Notes on a nanobody against Katanin p60 ATPase-containing subunit A1-like

The target is Katanin p60 ATPase-containing subunit A1-like, and the binder is a nanobody. Residue numbers count straight along each chain, so the nanobody's do not follow an antibody numbering scheme.

Target sequence: MSANVAEICENTKMGREYALLGNYDTSLVYYQGVIQQIQKLLTSIKDPTRKQKWQQVRQEIATEYEHVKDISSTLASFKADNARSEYRSPLGGFHENEEPTRDPDVWPPPTPVEHR

Starting nanobody: QVQLVESGGGSVQAGGSLRLSCAASGQTSSIQAFGWFRQAPGKEREGVAALNVPIGTTYYADSVKGRFTVSLDNAKNTVYLQMNSLKPEDTALYYCAAGRRLSTKALDPGVYDYWGQGTQVTVSA

The two are predicted to dock like this:
Amino acid sequence: MSANVAEICENTKMGREYALLGNYDTSLVYYQGVIQQIQKLLTSIKDPTRKQKWQQVRQEIATEYEHVKDISSTLASFKADNARSEYRSPLGGFHENEEPTRDPDVWPPPTPVEHR
Amino acid sequence: QVQLVESGGGSVQAGGSLRLSCAASGQTSSIQAFGWFRQAPGKEREGVAALNVPIGTTYYADSVKGRFTVSLDNAKNTVYLQMNSLKPEDTALYYCAAGRRLSTKALDPGVYDYWGQGTQVTVSA
């Protein structure tokens, strides 16, 4: 058959190990591959009981995949929020020249640390 | 550094088949993924099919599922795109791409590091 049960088991192990190491992108690729391998295996199974068991395994793997995907998305969202905080430091709409020539035509920037 | 050379393009009537090849050379042990992309005039480059190297996971655009097959000959460092039941809307310049990392977004051109020059596929009605 085109899909091998031993390969499915080994690739599932790899997917889990990469997730434990925090390499979620690689883990997710392995899980998608396992799901594809199980789908191929299912097309070759004729025994209804064995087919149902493998459908249950596929669902369990899909659930693990979604859990890892949720972790990865949550961490990516947290990192993006931190980056946006840094980039969203107030743009100084201030003019530096004190008083004389920059005055009323420019709304003053928020005064940063003006005096140390 | 990795070089990619596509071949196998040409003209064919609708319903026909073509097989594209992409030979990789250079630091090929660093390649973790291959992708096939296409660009028709006036359109953005779109992902067609992709394959990761370690496990053989495949990805296909909905428009080509069931008609196109991506495969890899590891011994020759050559990735193939078998295109069956071709339609005029498959007409495009087809590119091979290779990436150094795995991604579930395998049809996104932004995840690839190396690109071929492209081979033209023309499907006449």

Every structure and every outcome below is computed, and none has been tested at the bench.

1. Does Thr58→Met, in CDR2, make this a better or a worse binder? Neither: the prediction is comparable, and the working design stays as it is. Thr58 bonds to the target's Gln36 through both its backbone and its side chain. Met58 keeps the backbone hydrogen bond and, having no hydroxyl, loses the other. The side-chain bond probably adds little here.

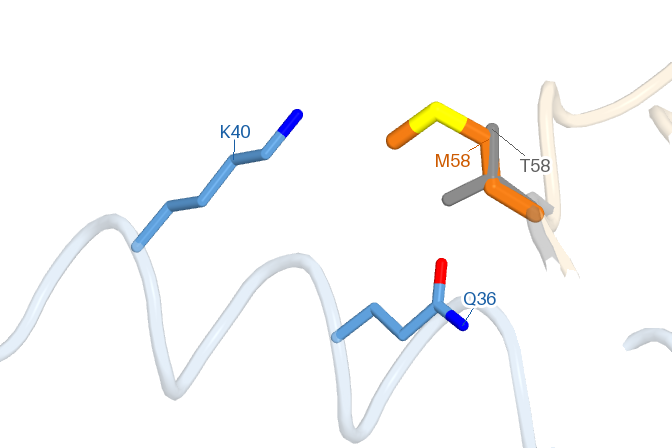
Close-up of Thr58→Met, with the old side chain gray, the new one orange, and the target's Gln36 and Lys40 blue. Only one of the repeated predictions is pictured each time, with dashes for its possible hydrogen bonds; the text follows the consensus of the predictions, so the two can differ.

2. Does combining Ile55→Leu and Tyr59→Arg in CDR2 with Ser103→Thr in CDR3 sacrifice binding strength? Yes, some is predicted to be lost, and the working design is kept. Ile55 packs against the target's Asn11, Val29 and Tyr30, Tyr59 packs on and hydrogen-bonds to Gln32, and Ser103 only grazes Val29. The model finds no reliable placement for the variant, so its new contacts can't be read. Losing Tyr59's aromatic ring and hydroxyl may matter, but three substitutions came together and none can be singled out.

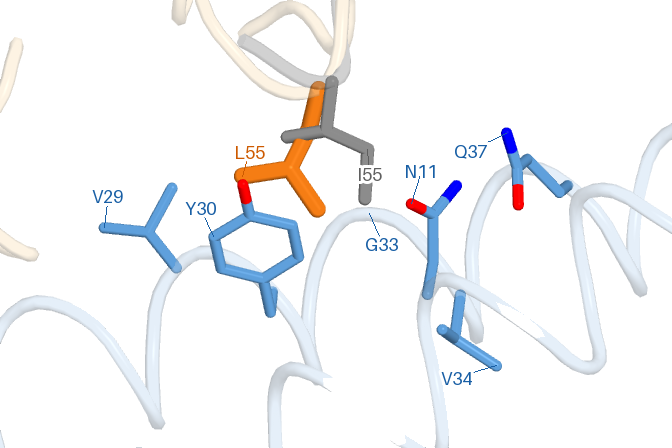
Close-up of Ile55→Leu, the variant laid onto the earlier design's pose, with the target's Asn11, Val29, Tyr30, Gly33, Val34 and Gln37.

3. Would Thr104→Phe, in CDR3, be a stronger or a weaker candidate? Much weaker, by prediction, so Thr104 stays. This small residue sits against the target's Leu28, Val29 and Gln32. With Phe104 the model commits to no binding pose. The likely trouble is size: a bulky aromatic ring replaces a compact side chain in a spot already lined by neighbors.

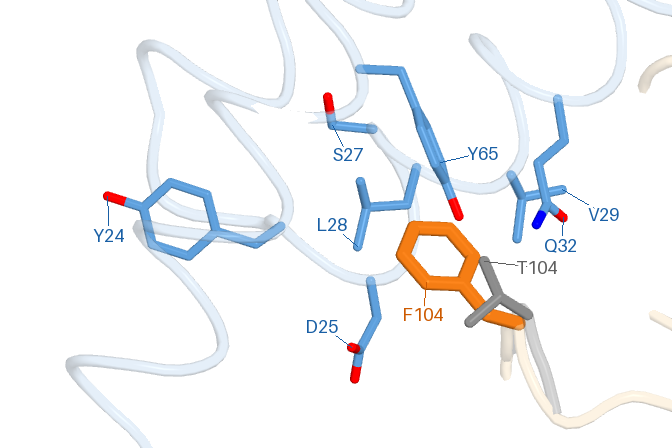
Close-up of Thr104→Phe, the variant laid onto the earlier design's pose, with the target's Tyr24, Asp25, Ser27, Leu28, Val29, Gln32 and Tyr65.

4. What does Thr104→Lys do to binding strength at that same position? It is predicted to decrease, though less drastically than with Phe, and the working design is unchanged. Again the contacts to Leu28, Val29 and Gln32 give way to an uncertain pose. A long, charged side chain is probably a poor match for a surface that includes the nonpolar Leu28 and Val29.

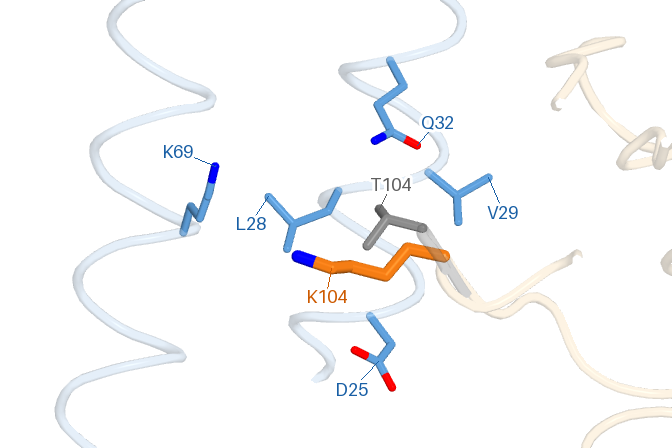
Close-up of Thr104→Lys, with the target's Asp25, Leu28, Val29, Gln32 and Lys69.

5. If the budget covers only variants that improve binding, does Leu102→Tyr, in CDR3, qualify? It doesn't; predicted binding falls steeply, and Leu102 is retained. Leu102 packs on the target's Thr26 and Val29, whereas the Tyr102 variant has no dependable pose. The larger ring, with its polar hydroxyl, may be hard to accommodate where Leu fits.

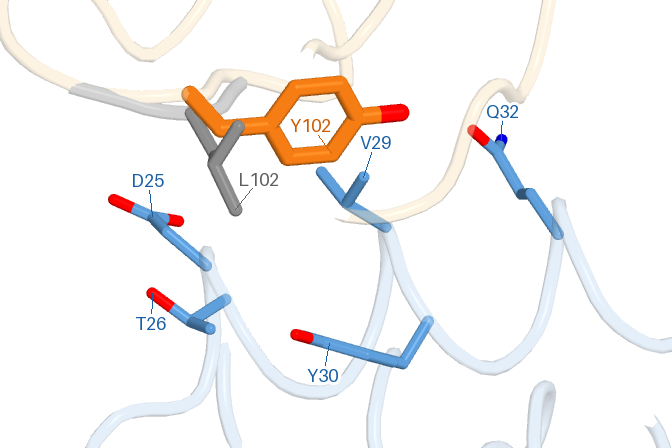
Close-up of Leu102→Tyr, the variant laid onto the earlier design's pose, with the target's Asp25, Thr26, Val29, Tyr30 and Gln32.

6. Does Thr104→Pro turn this into a better or a worse binder? A better one, by prediction, and Pro104 enters the working design. It keeps the contacts with Leu28 and Val29, adds Asp25, and makes a backbone hydrogen bond to Gln32. There is a price in CDR2: Ile55 no longer touches Asn11, and Thr57's side chain loses its hydrogen bonds to the backbone of Val29 and Gly33. Pro is both compact and nonpolar, which may be why it suits this spot when Phe and Lys do not.

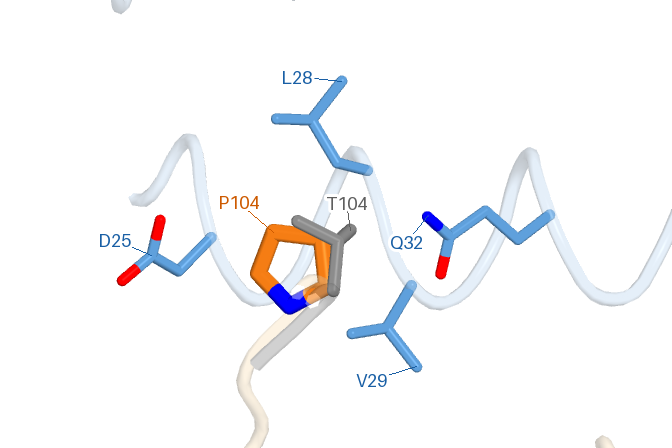
Close-up of Thr104→Pro, with the target's Asp25, Leu28, Val29 and Gln32.

7. Does Asp108→Glu, further along CDR3, sacrifice binding strength? No, predicted strength is preserved, but with nothing gained the working design keeps Asp108. Neither side chain has a steady contact with the target, and both are acidic, so a flat result is unsurprising.

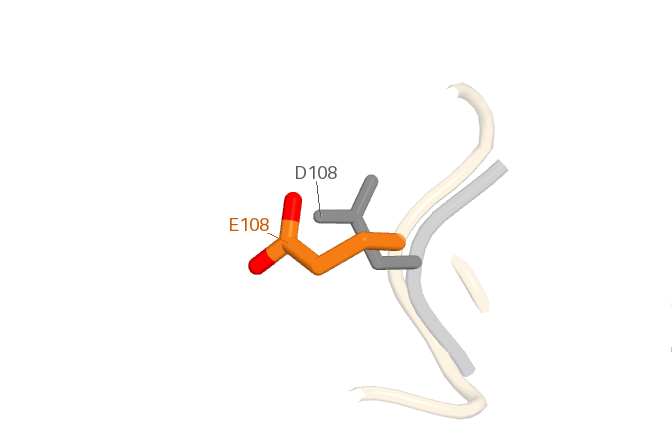
Close-up of Asp108→Glu, with no target residue close enough to be drawn.

8. Would Asn52→Leu, in CDR2, be a stronger or a weaker candidate? Weaker, the model suggests, and Asn52 stays. Both residues pack on the target's Val29, so the direct contact survives. What disappears is Pro104's backbone hydrogen bond to Gln32, over in CDR3. That loss may account for part of the drop; extra greasy surface at position 52 evidently doesn't make up for it.

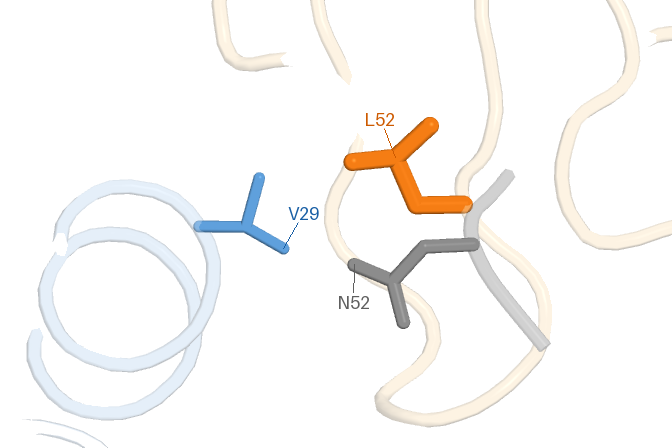
Close-up of Asn52→Leu, with the target's Val29.

9. What does Leu102→Tyr do to binding strength now that Pro104 is in place? It is again predicted to decrease sharply, and the working design keeps Leu102. Here Leu102 packs on Val29 alone, and once more the Tyr variant yields no trustworthy pose. The same substitution fails beside either Thr104 or Pro104, which fits the idea that Tyr is too bulky here.

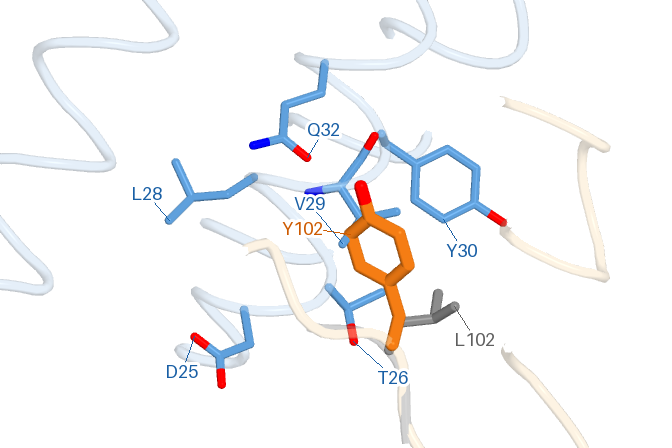
Close-up of Leu102→Tyr, the variant laid onto the earlier design's pose, with the target's Asp25, Thr26, Leu28, Val29, Tyr30 and Gln32.

10. Would a budget reserved for improvements cover Asn52→Asp and Tyr59→Phe in CDR2 together with Ser103→Ala in CDR3? It would not; predicted binding drops heavily, and the working design is untouched. Asn52 packs on Val29, Tyr59 packs on and hydrogen-bonds to Gln32, and Ser103 lies at the edge of Val29. No firm pose emerges for the variant. Phe59 lacks the hydroxyl needed for a side-chain hydrogen bond, a plausible contributor, but the shared blame can't be divided.

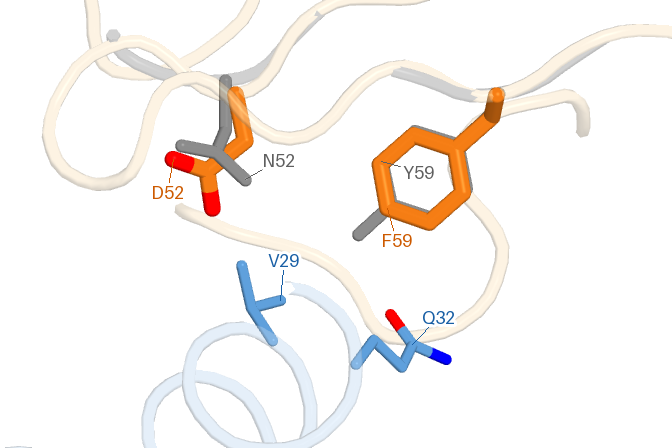
Close-up of Tyr59→Phe and Asn52→Asp, the variant laid onto the earlier design's pose, with the target's Val29 and Gln32.

11. Do Pro54→Lys and Ile55→Leu in CDR2, with Ser103→Asn in CDR3, make a better or a worse binder? A better one, by prediction, and all three join the working design. The contacts hardly move: Leu55 packs on Val29 and Tyr30 just as Ile55 did, Lys54 stays at the fringe of Tyr30, and Asn103 brushes Asp25 as well as Val29. These small differences don't clearly explain the gain, nor show which substitution supplies it.

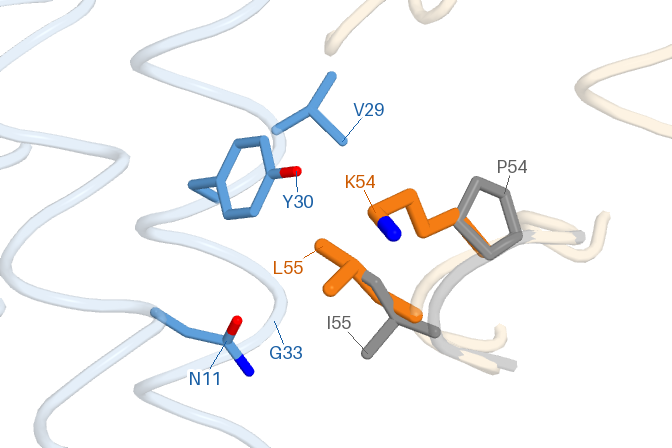
Close-up of Ile55→Leu and Pro54→Lys, the old binder laid onto the new pose, with the target's Asn11, Val29, Tyr30 and Gly33.

12. Does the trio Leu55→Pro and Tyr59→Trp in CDR2 plus Leu107→Gln in CDR3 sacrifice binding strength? Yes, a great deal by prediction, so the working design stands. The pose shifts. Pro55 keeps Tyr30 but loses Val29, while Trp59 gives up Gln32 for a marginal touch on Gln36. Position 107 has no steady contact either way. Asn52 still reaches Val29, and Thr57 regains side-chain bonds to the backbone of Val29 and Gly33 but loses its packing on Gln36. Losing Tyr59's polar contact with Gln32 may hurt, though the trio can't be untangled.

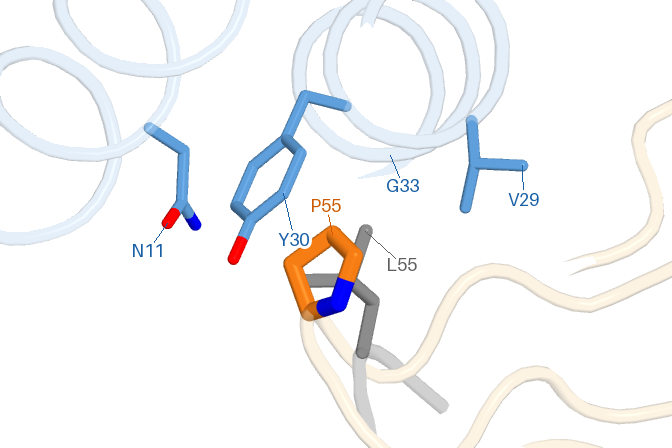
Close-up of Leu55→Pro, with the target's Asn11, Val29, Tyr30 and Gly33.

13. Would Leu55→Phe, Tyr59→Arg and Leu107→Ile together give a stronger or a weaker candidate? Far weaker, by prediction, and none is adopted. Phe55 actually touches more of the target: Asn11, Val29, Tyr30, Gly33 and Gln37. Lys54 also gains packing on Tyr30. But the pose shifts, Arg59 loses Gln32, Thr57 loses Gly33, and the backbone hydrogen bonds from Thr58 to Gln36 and Pro104 to Gln32 vanish. Position 107 again touches nothing steadily. The bulk of Phe55 may buy its contacts at the expense of the rest, but the substitutions aren't separated.

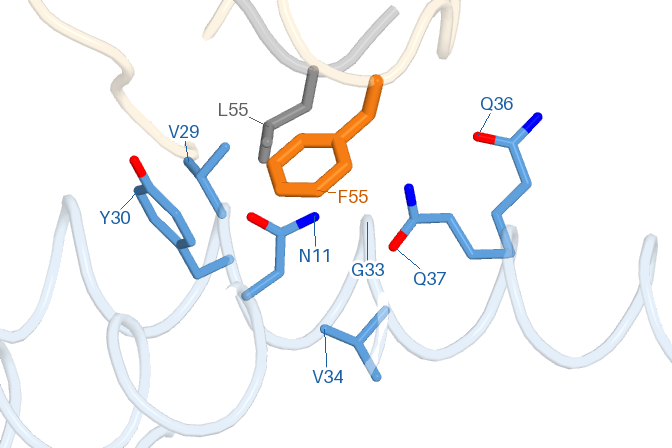
Close-up of Leu55→Phe, with the target's Asn11, Val29, Tyr30, Gly33, Val34, Gln36 and Gln37.

14. What does Leu55→Val, on its own, do to binding strength? It is predicted to decrease greatly, and Leu55 stays. Val55 keeps Tyr30 and picks up Gly33 but loses Val29, and Thr57 no longer packs on Gln36. Val is a carbon shorter than Leu, so it may fill this site less well, yet such modest contact changes don't explain so large a fall.

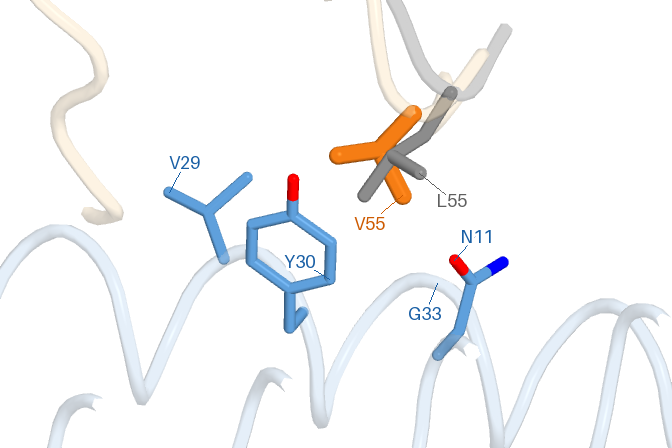
Close-up of Leu55→Val, with the target's Asn11, Val29, Tyr30 and Gly33.

15. Does Leu102→Ala qualify for a budget that pays only for improvement? It does; predicted binding goes up, and Ala102 joins the working design. Ala102 still packs on Val29. The pose shifts, and Leu55 gains a backbone hydrogen bond to Gln37. A smaller side chain at 102 may let the binder settle better, in keeping with the failures of bulky Tyr.

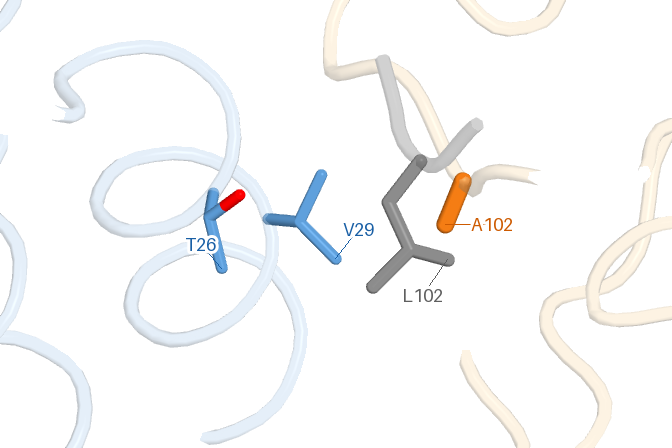
Close-up of Leu102→Ala, with the target's Thr26 and Val29.

The design from round 15 is the best overall, and is predicted to bind far more strongly than the starting nanobody. It carries Pro54→Lys, Ile55→Leu, Leu102→Ala, Ser103→Asn and Thr104→Pro.

Final nanobody: QVQLVESGGGSVQAGGSLRLSCAASGQTSSIQAFGWFRQAPGKEREGVAALNVKLGTTYYADSVKGRFTVSLDNAKNTVYLQMNSLKPEDTALYYCAAGRRANPKALDPGVYDYWGQGTQVTVSA

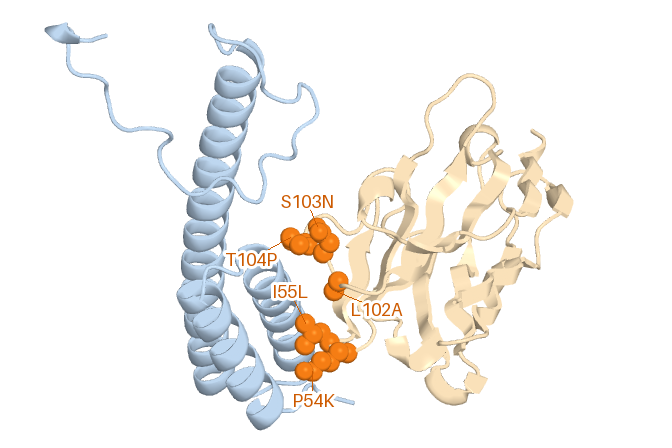
The whole final complex, target pale blue and binder pale orange, with the side chains that differ from the start as orange spheres.

What does this target want from a binder? The predictions favor compact CDR3 residues against its helical surface. Position 104 wants something small and nonpolar: Pro meets Asp25, Leu28 and Val29 and bonds to Gln32 through its backbone, while Phe and Lys each fail alone. Position 102 wants a small side chain on Val29; Ala is favored over Leu, and Tyr is best avoided.

In CDR2, position 55 wants a mid-sized aliphatic side chain on Val29 and Tyr30. Leu serves well and Val alone does badly; Phe and Pro look poor, but only in company. Tyr59, which packs on and bonds to Gln32, seems worth keeping: Arg, Phe and Trp all appear in losing groups, though never alone. Asn52 is preferable to Leu, and Asp is doubtful. Thr57, never varied, packs on Gln32, Gly33 and Gln36, so leaving it alone is prudent. Position 58 tolerates Met, provided its backbone bond to Gln36 survives.

Lys54 hydrogen-bonds to Tyr30 in the final model, but its value, like that of Asn103, hasn't been isolated. Position 108 makes no steady contact and offers little to gain from a like-for-like swap. Above all, more contacts at one residue do not guarantee a better prediction if the rest of the interface has to move.